# Side-chain preferences of an antibody Fv modelled against a fimbrial protein

The target was a fimbrial protein from Enterobacteriaceae, a component of hair-like bacterial surface appendages. The site comprised neighboring strands near its C-terminus and the adjoining loops.

Target sequence: MNYRTLLRIVAGGLYMLISGTACSSGNGVEIDVSGTVVASGCDVSSTSQSVPVGDFSSATFKSVNDTSAEKELPITLTNCSSDISGAAVTFSGTADADNADLLALSDTSGTGGMASGVGIEILDPNKKPVALNSLSDEIPLTAGDNALTFYLRYKATQIPVSPGNASSIMYFDLVYQ

Starting Fv: VH: EVQLVESGGGLVQPGGSLRLSCAASEFDINEFKMSWVRQAPGKGLEWVSVIYVPEFTFYADSVKGRFTISRDSSKNTLYLQMNSLRAEDTAVYYCARPLFPFILQYWGQGTLVTVSS VL: DIQMTQPPSPLFASVGDRVTITCRASQSINKYVAWYQQKPGKAPKLLIYKASKLESGVPSRFSGSGSETEFTLTISSLQPDDFATYYCQQGKSFPGTFGQGTKVEIK

The predicted pose of the binder on its target:
């Protein structure tokens, strides 16, 4: 693969769908994540994926800023150039109206019944919060293959949390160092 | 070499509509995020909109709900549909290809939009 | 929004001068600043990104430095082609806001 093939994969993006139901049985939450990787960096091995976060009881959230269990969001980079030492990432999407650092829920299926009082928090591989629509701290990379594991969780923005469907879409981008 | 050529600017009345085009050459616009930036006469630069691959879009608050960014893959062309135009939308409009989030590497030469009675 | 502040224009200089243009961010933006040059009737041209990285094809007399909230663009020996307006831009957070510009004029 040459750098032009990398540009096509990157331009097609990596996205993950967020879909699920808080306080309902059976279904995970899926997050649509899309990304662009510049030609001089790494290859991204996946163009899209769904990340089921799981169901959560509204009773779990007693106070604003209470959080759910975390779900892994893996991003695999391959063929990383030896002249890069790290990357910063940005996740872009609609911000929660009460906490702009969080990804707002959106009705990606069009079926209504959305949960309210929660947003989606993104954590970096060190479990540090990554604010939406802003660059993260640098994440170290090595030449060759890198597996970057981010995390997703619900965070309460209002109490009580109203149960319902939980889905959203976001886009990610990398800045190599 | 990457080239971006804007067109479709002109004089329009307040409340009117206009569609700007940006023809791209030497790259496929469906593989890159693309932006619009504007500059009011004698003023600084203001980011307007971005479209990500495949079709995620974001807008400055000043234009949200009135402007729509899109692209036509068959024509390798970026568009900005501007509705409900106001006097403060008067500017030279540039299309640009970002290097990475928010930083703009390649710019077109711009097209002037004038909104006045 | 993160505000980017540049000193008032114009900045008067002569060919051969060392010129320094400053830019202050309203909050920390790490190193994520870009500098652009714009001549009358032309589109902006990217000079510097990530505070200090020189864009391809930009003369080495241009350099950038700074971090967090304070940044500088330096022209080591001003040339006739360098009389222009210079903008900084933050690239840390949406929206990527620009400074108001600093015009470098002949003394």
């Amino acid at each position: 693969m040459n750098y032009r093939t990398l540009l096509r994969i990157v331009a097609g993006g990596l996205y993950m769908l967020i879909s699920g139901t808080a306080c309902s049985s059976g279904n995970g939450v899926e997050i649509d994540v899309s990304g662009t990787v510049v030609a001089s960096g790494c290859d991204v091995s996946s163009t899209s994926q769904s990340v089921p976060v799981g169901d959560f009881s509204s009773a779990t959230f007693k106070s604003v800023n209470d959080t759910s269990a975390e779900k892994e969001l893996p991003i695999t980079l391959t063929n990383c150039s030896s002249d890069i030492s790290g990357a910063a990432v940005t996740f872009s999407g609609t911000a929660d109206a009460d906490n702009a650092d969080l990804l707002a829920l959106s009705d990606t299926s069009g079926t209504g019944g959305m949960a309210s009082g929660v947003g989606i928090e993104i954590l970096d591989p060190n479990k540090k919060p990554v604010a939406l629509n802003s660059l993260s701290d640098e994440i170290p990379l090595t030449a060759g293959d890198n597996a970057l594991t981010f995390y997703l969780r619900y965070k309460a923005t209002q109490i009580p949390v109203s149960p319902g469907n939980a889905s959203s879409i976001m886009y990610f981008d990398l800045v190599y160092q | 070499e990457v080239q971006l050529v804007e067109s479709g600017g002109g004089l329009v009345q307040p409340g009117g509509s206009l569609r700007l085009s940006c023809a791209a050459s030497e790259f496929d616009i469906n593989e890159f995020k693309m932006s619009w930036v504007r500059q009011a006469p004698g003023k600084g630069l203001e980011w307007v909109s971005v479209i990500y691959v495949p079709e995620f879009t974001f807008y400055a608050d000043s234009v949200k709900g009135r402007f729509t960014i899109s692209r036509d893959s068959s024509k390798n062309t970026l568009y900005l549909q501007m509705n409900s135009l106001r006097a403060e939308d008067t500017a030279v409009y540039y299309c640009a290809r970002p290097l990475f989030p928010f930083i703009l590497q390649y710019w077109g030469q711009g097209t002037l939009v004038t909104v006045s009675s | 929004d993160i505000q980017m502040t540049q000193p008032p224009s114009p900045l008067f200089a002569s060919v051969g001068d060392r010129v320094t243009i400053t830019c202050r961010a309203s909050q920390s933006i790490n190193k994520y600043v870009a500098w652009y040059q714009q001549k009358p009737g032309k589109a902006p041209k990217l000079l510097i990104y990530k505070a200090s990285k020189l864009e391809s094809g930009v003369p080495s007399r241009f350099s950038g430095s700074g971090s967090e909230t304070e940044f500088t663009l330096t022209i080591s020996s001003l040339q006739p082609d360098d009389f222009a307006t210079y903008y900084c831009q933050q690239g840390k957070s949406f929206p990527g806001t620009f400074g108001q510009g600093t015009k470098v004029e002949i003394k």

All structures and effects were derived by computation, and none was measured experimentally. Residues are numbered sequentially along each chain. Those of the antibody are marked HC (heavy chain) or LC (light chain), and unmarked residues belong to the target.

Initially, CDR-H2 lay against Ser92, Gly93 and Tyr171, CDR-H3 met Thr90 and Val175, and the LC engaged the Asn133–Leu135 loop and the C-terminus. Each mutant was made from, and compared with, the best design so far, termed the incumbent.

## 1. CDR-H2, H3 and L3

HC Y52H/P101L with LC S93A gave a predicted gain in affinity and became the incumbent. HC Leu101 kept the proline's contacts with Thr90 and Val175 and also reached Leu135 and Asp173. HC His52 stayed against Tyr171, while LC Ala93 touched Ser134 without the serine's hydrogen bond. Broader packing by the leucine plausibly outweighed that loss.

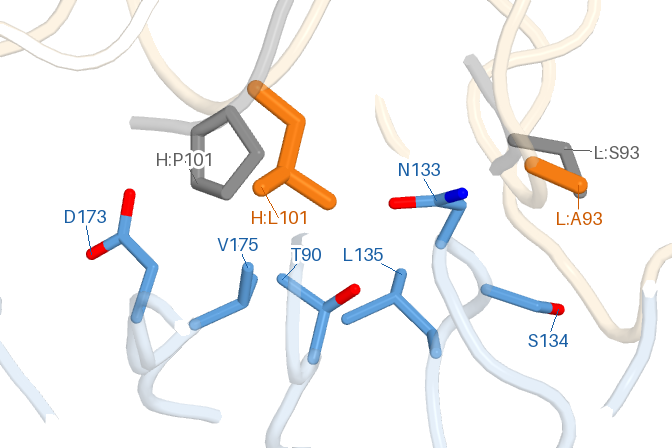
HC P101L and LC S93A near Thr90, Ser134, Leu135 and Val175, with old side chains gray, new ones orange and target residues blue. In every panel, a dashed line is a polar contact in that particular model; only those that persist from model to model count as bonds in the text.

## 2. CDR-H1, H2 and L1

HC E31Q/F58Y with LC Y32G was far less likely to bind, by the model, which could not place it reliably. HC Glu31 had been peripheral, whereas HC Phe58 had covered Ser92, Gly93 and Asn133. LC Tyr32 had rested on Leu135 and hydrogen-bonded to Gln177. Glycine could do neither, making it a plausible but unproven cause.

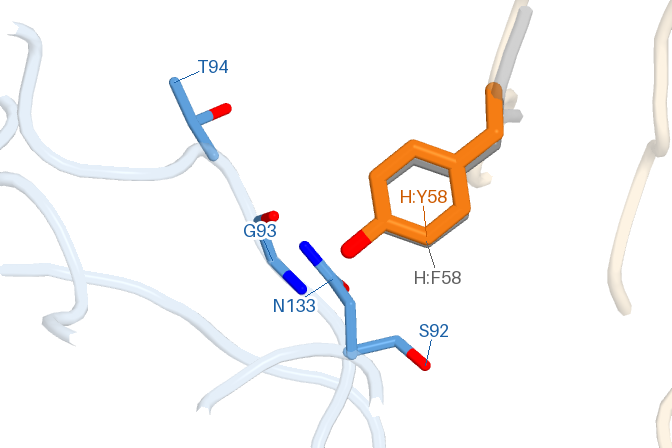
HC F58Y near Ser92, Gly93 and Asn133, with the mutant overlaid on the earlier pose.

## 3. CDR-H3, L1 and L2

HC L101F with LC K31R/K50E was expected to reduce affinity. The binder moved, and HC Phe101 met Asn133 and Ser134 in place of Asp173 and Val175. LC Arg31 preserved the hydrogen bond to Gln177, but LC Glu50 lost the lysine's bond to the Tyr176 backbone. A carboxylate, unable to donate to a carbonyl, probably suited that position poorly.

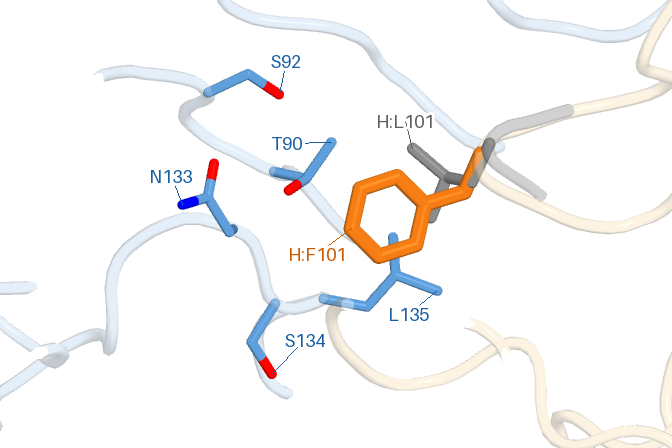
HC L101F near Thr90, Asn133 and Leu135, with the old binder overlaid on the new pose.

## 4. CDR-H1 and H2

HC N30G/P54K/F56I was expected to be a weaker binder. HC position 30 remained marginal to Arg4, while HC Lys54 exchanged the proline's Ser34 and Tyr171 contacts for Leu6. HC Ile56 retained Gly93 and Tyr171 but lost Ser92 and Met170, suggesting that a branched side chain covered this patch less well than a flat ring.

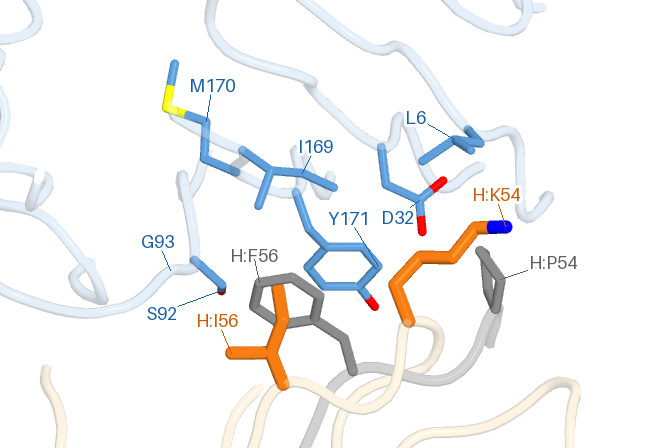
HC P54K/F56I near Leu6, Ser92, Gly93 and Tyr171.

## 5. CDR-H1 and H2

HC K33H/H52F/V53P/P54Q produced a predicted gain and replaced the incumbent. At HC position 33, a salt bridge to Asp173 became a hydrogen bond. HC Phe52 met Ser92 where histidine had met Tyr171, HC Pro53 gave up a backbone hydrogen bond to Tyr171, and HC Gln54 kept Tyr171 but left Ser34. These contacts, largely losses, did not explain the improvement.

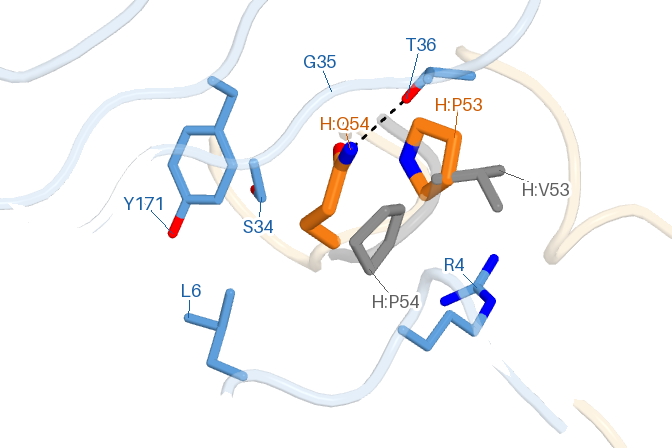
HC V53P/P54Q near Arg4, Ser34, Thr36 and Tyr171.

## 6. CDR-H1, H3 and L3

HC E31D/F100Y with LC G91W was expected to enhance affinity and was carried forward. HC Phe100 had contacted only Val175. The tyrosine also lay against Leu135, Asp173 and Leu174, hydrogen-bonding to the Thr90 side chain and the backbones of Thr90 and Asp173. LC Trp91 covered Leu135 and Val175, which glycine had left largely untouched, while HC Asp31 merely grazed Asn2. Polar anchoring and hydrophobic burial may both have contributed.

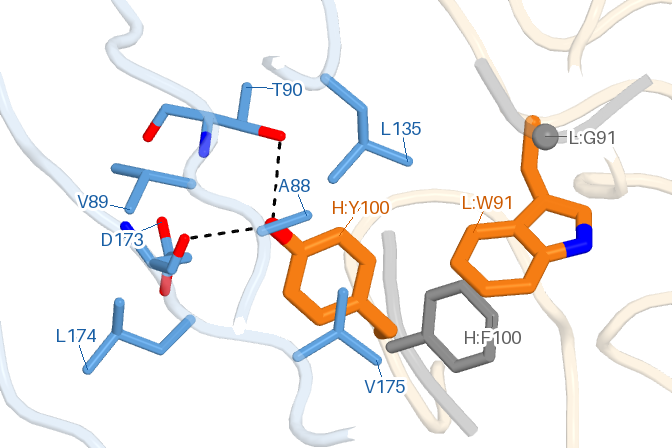
HC F100Y and LC G91W near Thr90, Leu135, Asp173 and Val175.

## 7. CDR-H3, L1 and L3

A predicted loss followed HC Y100V with LC Y32F/K92R. HC Val100, short and without a hydroxyl, retained only Val175. LC Phe32 lay against Ala88 and Leu135, but both it and LC Lys31 lost their bonds to Gln177. LC Arg92 gained a salt bridge to Asp137 while releasing Ser134, apparently too little compensation for the missing hydrogen bonds.

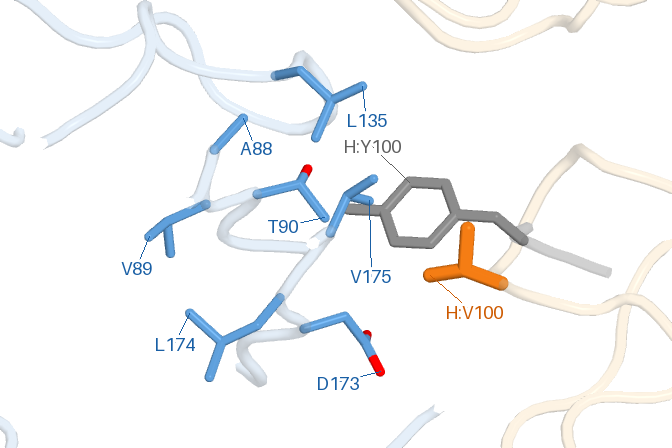
HC Y100V near Thr90, Leu135, Asp173 and Val175.

## 8. CDR-H1, H2 and L3

HC H33K/P53D/F56T with LC K92Y was expected to be a much weaker binder. HC Lys33 restored the Asp173 salt bridge, and HC Asp53 stayed peripheral. HC Thr56 hydrogen-bonded to Tyr171 but uncovered Ser92 and Gly93, and LC Tyr92 lost the bonds to Ser134. In the altered orientation, HC Tyr100 also lost Leu135 and the Thr90 side-chain bond. The new polar contacts seemingly could not offset this disruption.

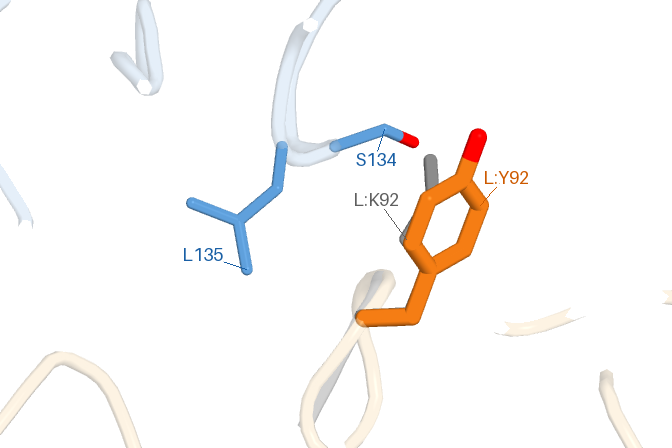
LC K92Y beside Ser134 and Leu135.

## 9. CDR-H1, H2 and L3

HC N30S/E55G with LC F94M left predicted affinity essentially unchanged, so the incumbent stood. HC Ser30 gave up the asparagine's contact with Arg4, and HC position 55 had no persistent partner before or after. LC Met94 preserved both packing and backbone hydrogen bonding with Asn133, suggesting that this position did not require a ring.

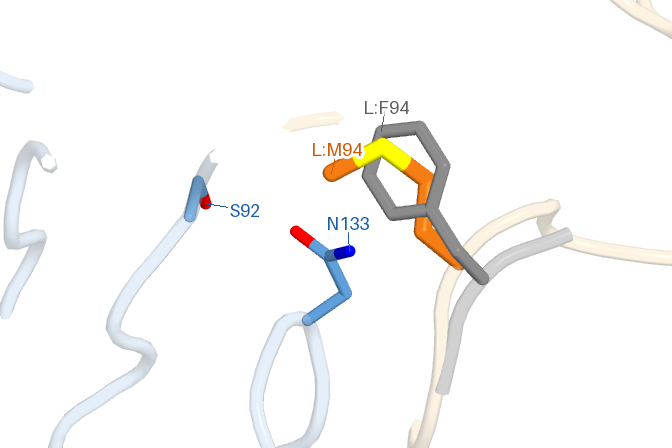
LC F94M near Ser92 and Asn133.

## 10. CDR-H2 and L3

For HC F52Y/F56I with LC K92R, the model indicated a large loss. HC Tyr52 added a hydrogen bond to Ser92, but HC Ile56 kept only Tyr171. LC Arg92 again released Ser134, so conserving the charge did not preserve the lysine's interactions. HC Tyr100 lost Leu135 and its Thr90 side-chain bond as the binder moved, which may have compounded the effect.

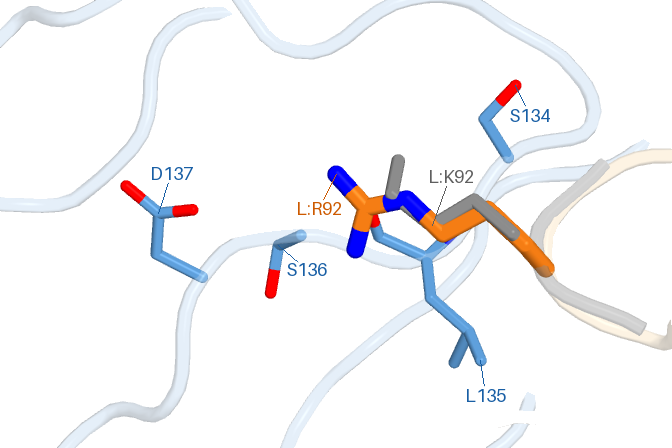
LC K92R beside Ser134, Leu135 and Asp137.

## 11. CDR-H1, H2 and L3

HC D28L/E55Q with LC A93L was less likely to bind, according to the model. Neither HC position engaged the target consistently, and LC Leu93 touched Ser134 as alanine had. However, the binder shifted and HC Tyr100 loosened its hold on Thr90, Leu135 and Asp173. Extra bulk beside Ser134 may have been responsible, although the local contacts did not establish this.

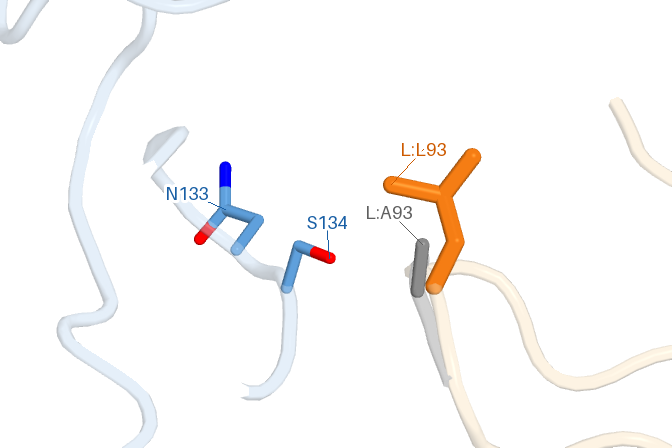
LC A93L beside Asn133 and Ser134.

## 12. CDR-H2, H3 and L3

HC Q54W/E55I/Y100F with LC F94P was expected to reduce affinity sharply. HC Trp54 stayed against Tyr171 and HC Ile55 found no partner. Without the hydroxyl, HC Phe100 contacted only Val175. LC Pro94, which has no amide hydrogen, lost the backbone bond to Asn133, and the LC bonds to Gln177 also disappeared. The loss of anchoring on both chains probably accounted for the decline.

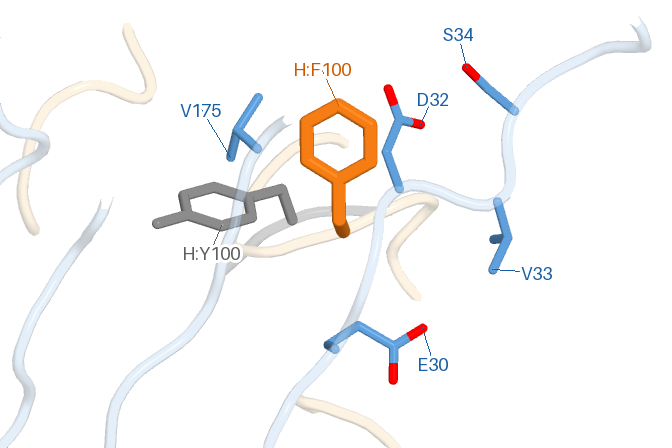
HC Y100F with Asp32, Ser34 and Val175, showing the old binder overlaid on the new pose.

## 13. CDR-H1, H2 and L1

HC N30L/F56I with LC Y32N brought a large predicted loss, and no dependable binding geometry emerged. Besides replacing HC Asn30 next to Arg4, it removed the HC ring covering Ser92, Gly93 and Tyr171 and the LC ring covering Leu135. Either aromatic loss could have mattered, since both recalled earlier unfavorable mutants.

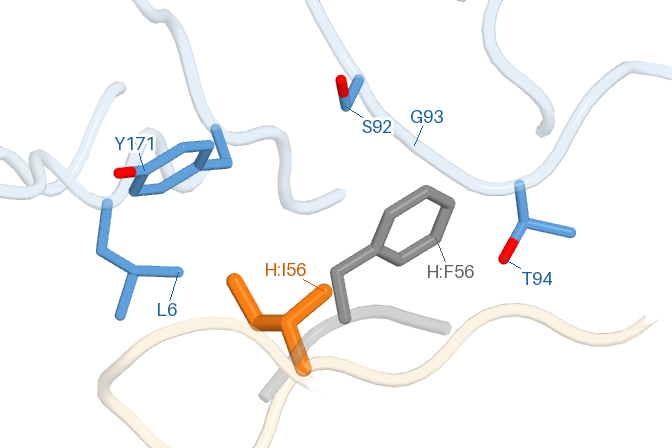
HC F56I near Ser92, Gly93 and Tyr171.

## 14. CDR-H2 and L1

With HC E55G and LC N30R/Y32F, expected affinity was about the same, and the incumbent was retained. HC Gly55 remained unengaged, while the previously free LC position 30 formed a salt bridge to Asp137. LC Phe32 kept Leu135 but lost the Gln177 bond. Either the ring mattered more than its hydroxyl, or the salt bridge compensated.

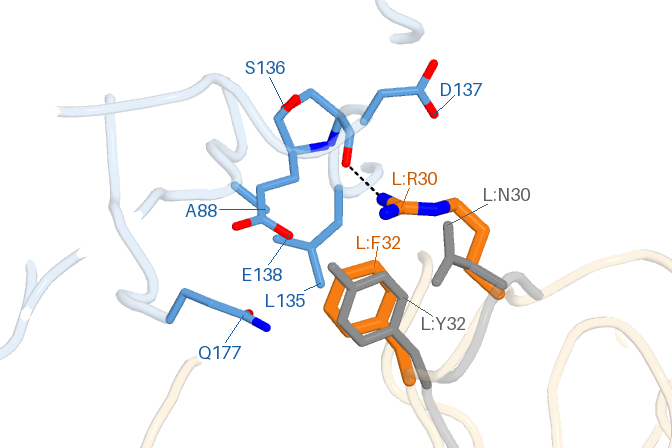
LC N30R/Y32F near Leu135, Asp137 and Gln177.

## 15. CDR-H2 and L3

HC P53E with LC K92H/A93N was predicted to bind more weakly. HC Glu53 remained marginal to Arg4. LC His92 kept only the main-chain pairing with Leu135, losing Ser134, and LC Asn93 scarcely met the serine that alanine had contacted. This looser grip on the loop may explain why HC Tyr100 also lost interactions with Thr90, Leu135 and Asp173.

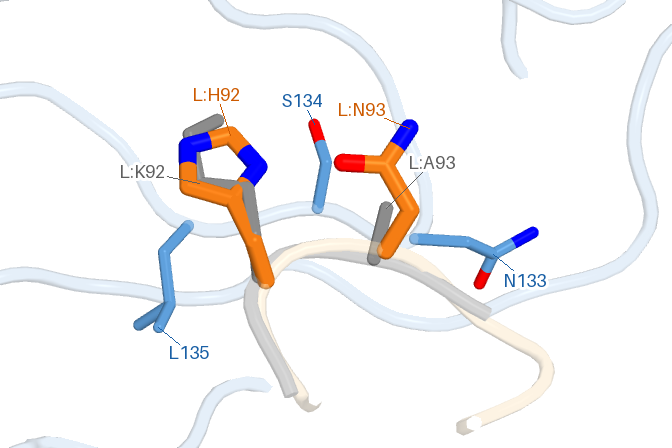
LC K92H/A93N beside Asn133, Ser134 and Leu135.

## 16. CDR-H2, L2 and L3

The model made HC F52L/E55K with LC K50R/F94L much less likely to bind. LC Arg50 and LC Leu94 preserved their predecessors' bonds to Tyr176 and Asn133, and HC Lys55 had no stable partner. HC Leu52 kept Tyr171 but lost Ser92. The smaller side chain may have permitted the accompanying shift, which weakened the anchoring of HC Tyr100.

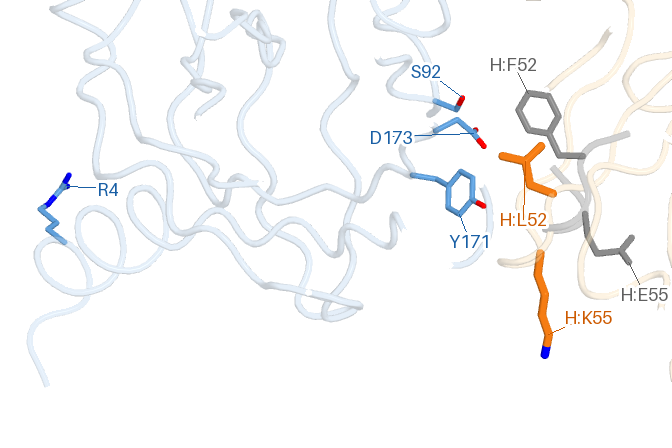
HC F52L/E55K with Arg4, Ser92, Tyr171 and Asp173.

## 17. CDR-H1 and H2

HC D31E/F52L/F56Y also carried a large predicted loss. HC Glu31 brushed Arg4 rather than Asn2, and HC Leu52 again lost Ser92. HC Tyr56 hydrogen-bonded to Thr94 but likewise left Ser92. HC Tyr100 again lost interactions with Thr90, Leu135 and Asp173, suggesting that the new bonds came at the expense of the central fit.

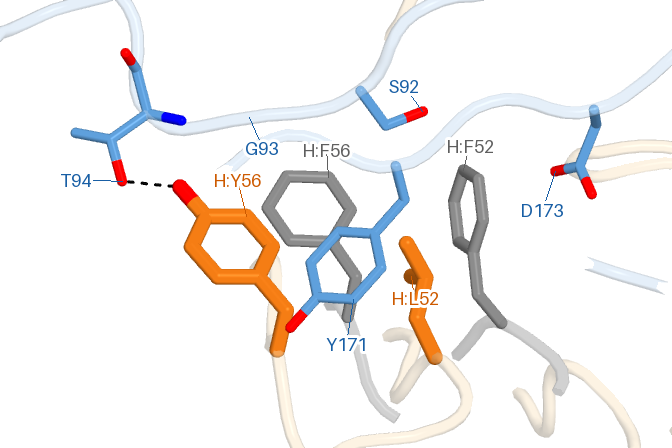
HC F52L/F56Y near Ser92, Thr94 and Tyr171.

## The preferred design and the demands of the site

Mutant 6 was the best overall, with a confidently modelled interface and far stronger predicted binding than the start. It carried HC E31D/K33H/Y52F/V53P/P54Q/F100Y/P101L and LC G91W/S93A.

Final Fv: VH: EVQLVESGGGLVQPGGSLRLSCAASEFDINDFHMSWVRQAPGKGLEWVSVIFPQEFTFYADSVKGRFTISRDSSKNTLYLQMNSLRAEDTAVYYCARPLYLFILQYWGQGTLVTVSS VL: DIQMTQPPSPLFASVGDRVTITCRASQSINKYVAWYQQKPGKAPKLLIYKASKLESGVPSRFSGSGSETEFTLTISSLQPDDFATYYCQQWKAFPGTFGQGTKVEIK

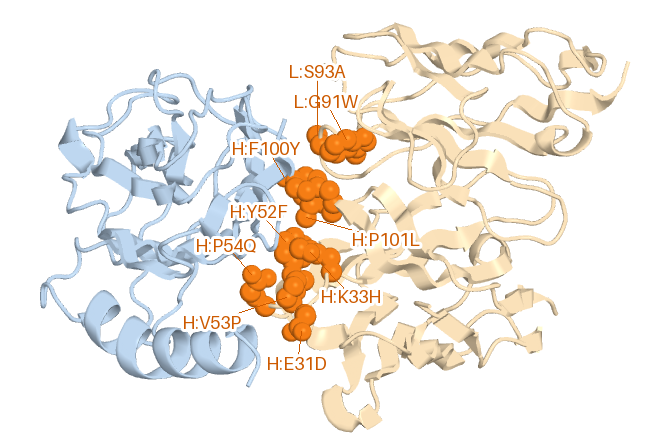
The final complex, with the target pale blue, the binder pale orange and side chains differing from the start as orange spheres.

Since substitutions were always combined, individual preferences remained inferences. At the center, the predictions favored HC Tyr100, with its ring against Leu135 and Val175 and its hydroxyl available to Thr90 and Asp173, flanked by HC Leu101 and the bulky LC Trp91. They favored phenylalanines at HC positions 52 and 56 over Ser92, Gly93 and Tyr171.

Along the Asn133–Leu135 loop, they favored LC Lys92, a small LC residue 93, and an LC residue 94 capable of backbone hydrogen bonding. Toward the C-terminus, they favored a ring at LC position 32 and hydrogen-bond donors at LC positions 31 and 50. HC position 55 appeared tolerant.

The predictions argued against removing the HC Tyr100 hydroxyl, trading interface rings for smaller side chains, or placing an acid at LC position 50 or proline at LC position 94. They also disfavored adding peripheral hydrogen bonds or salt bridges at the cost of the hold on Thr90 and Ser134.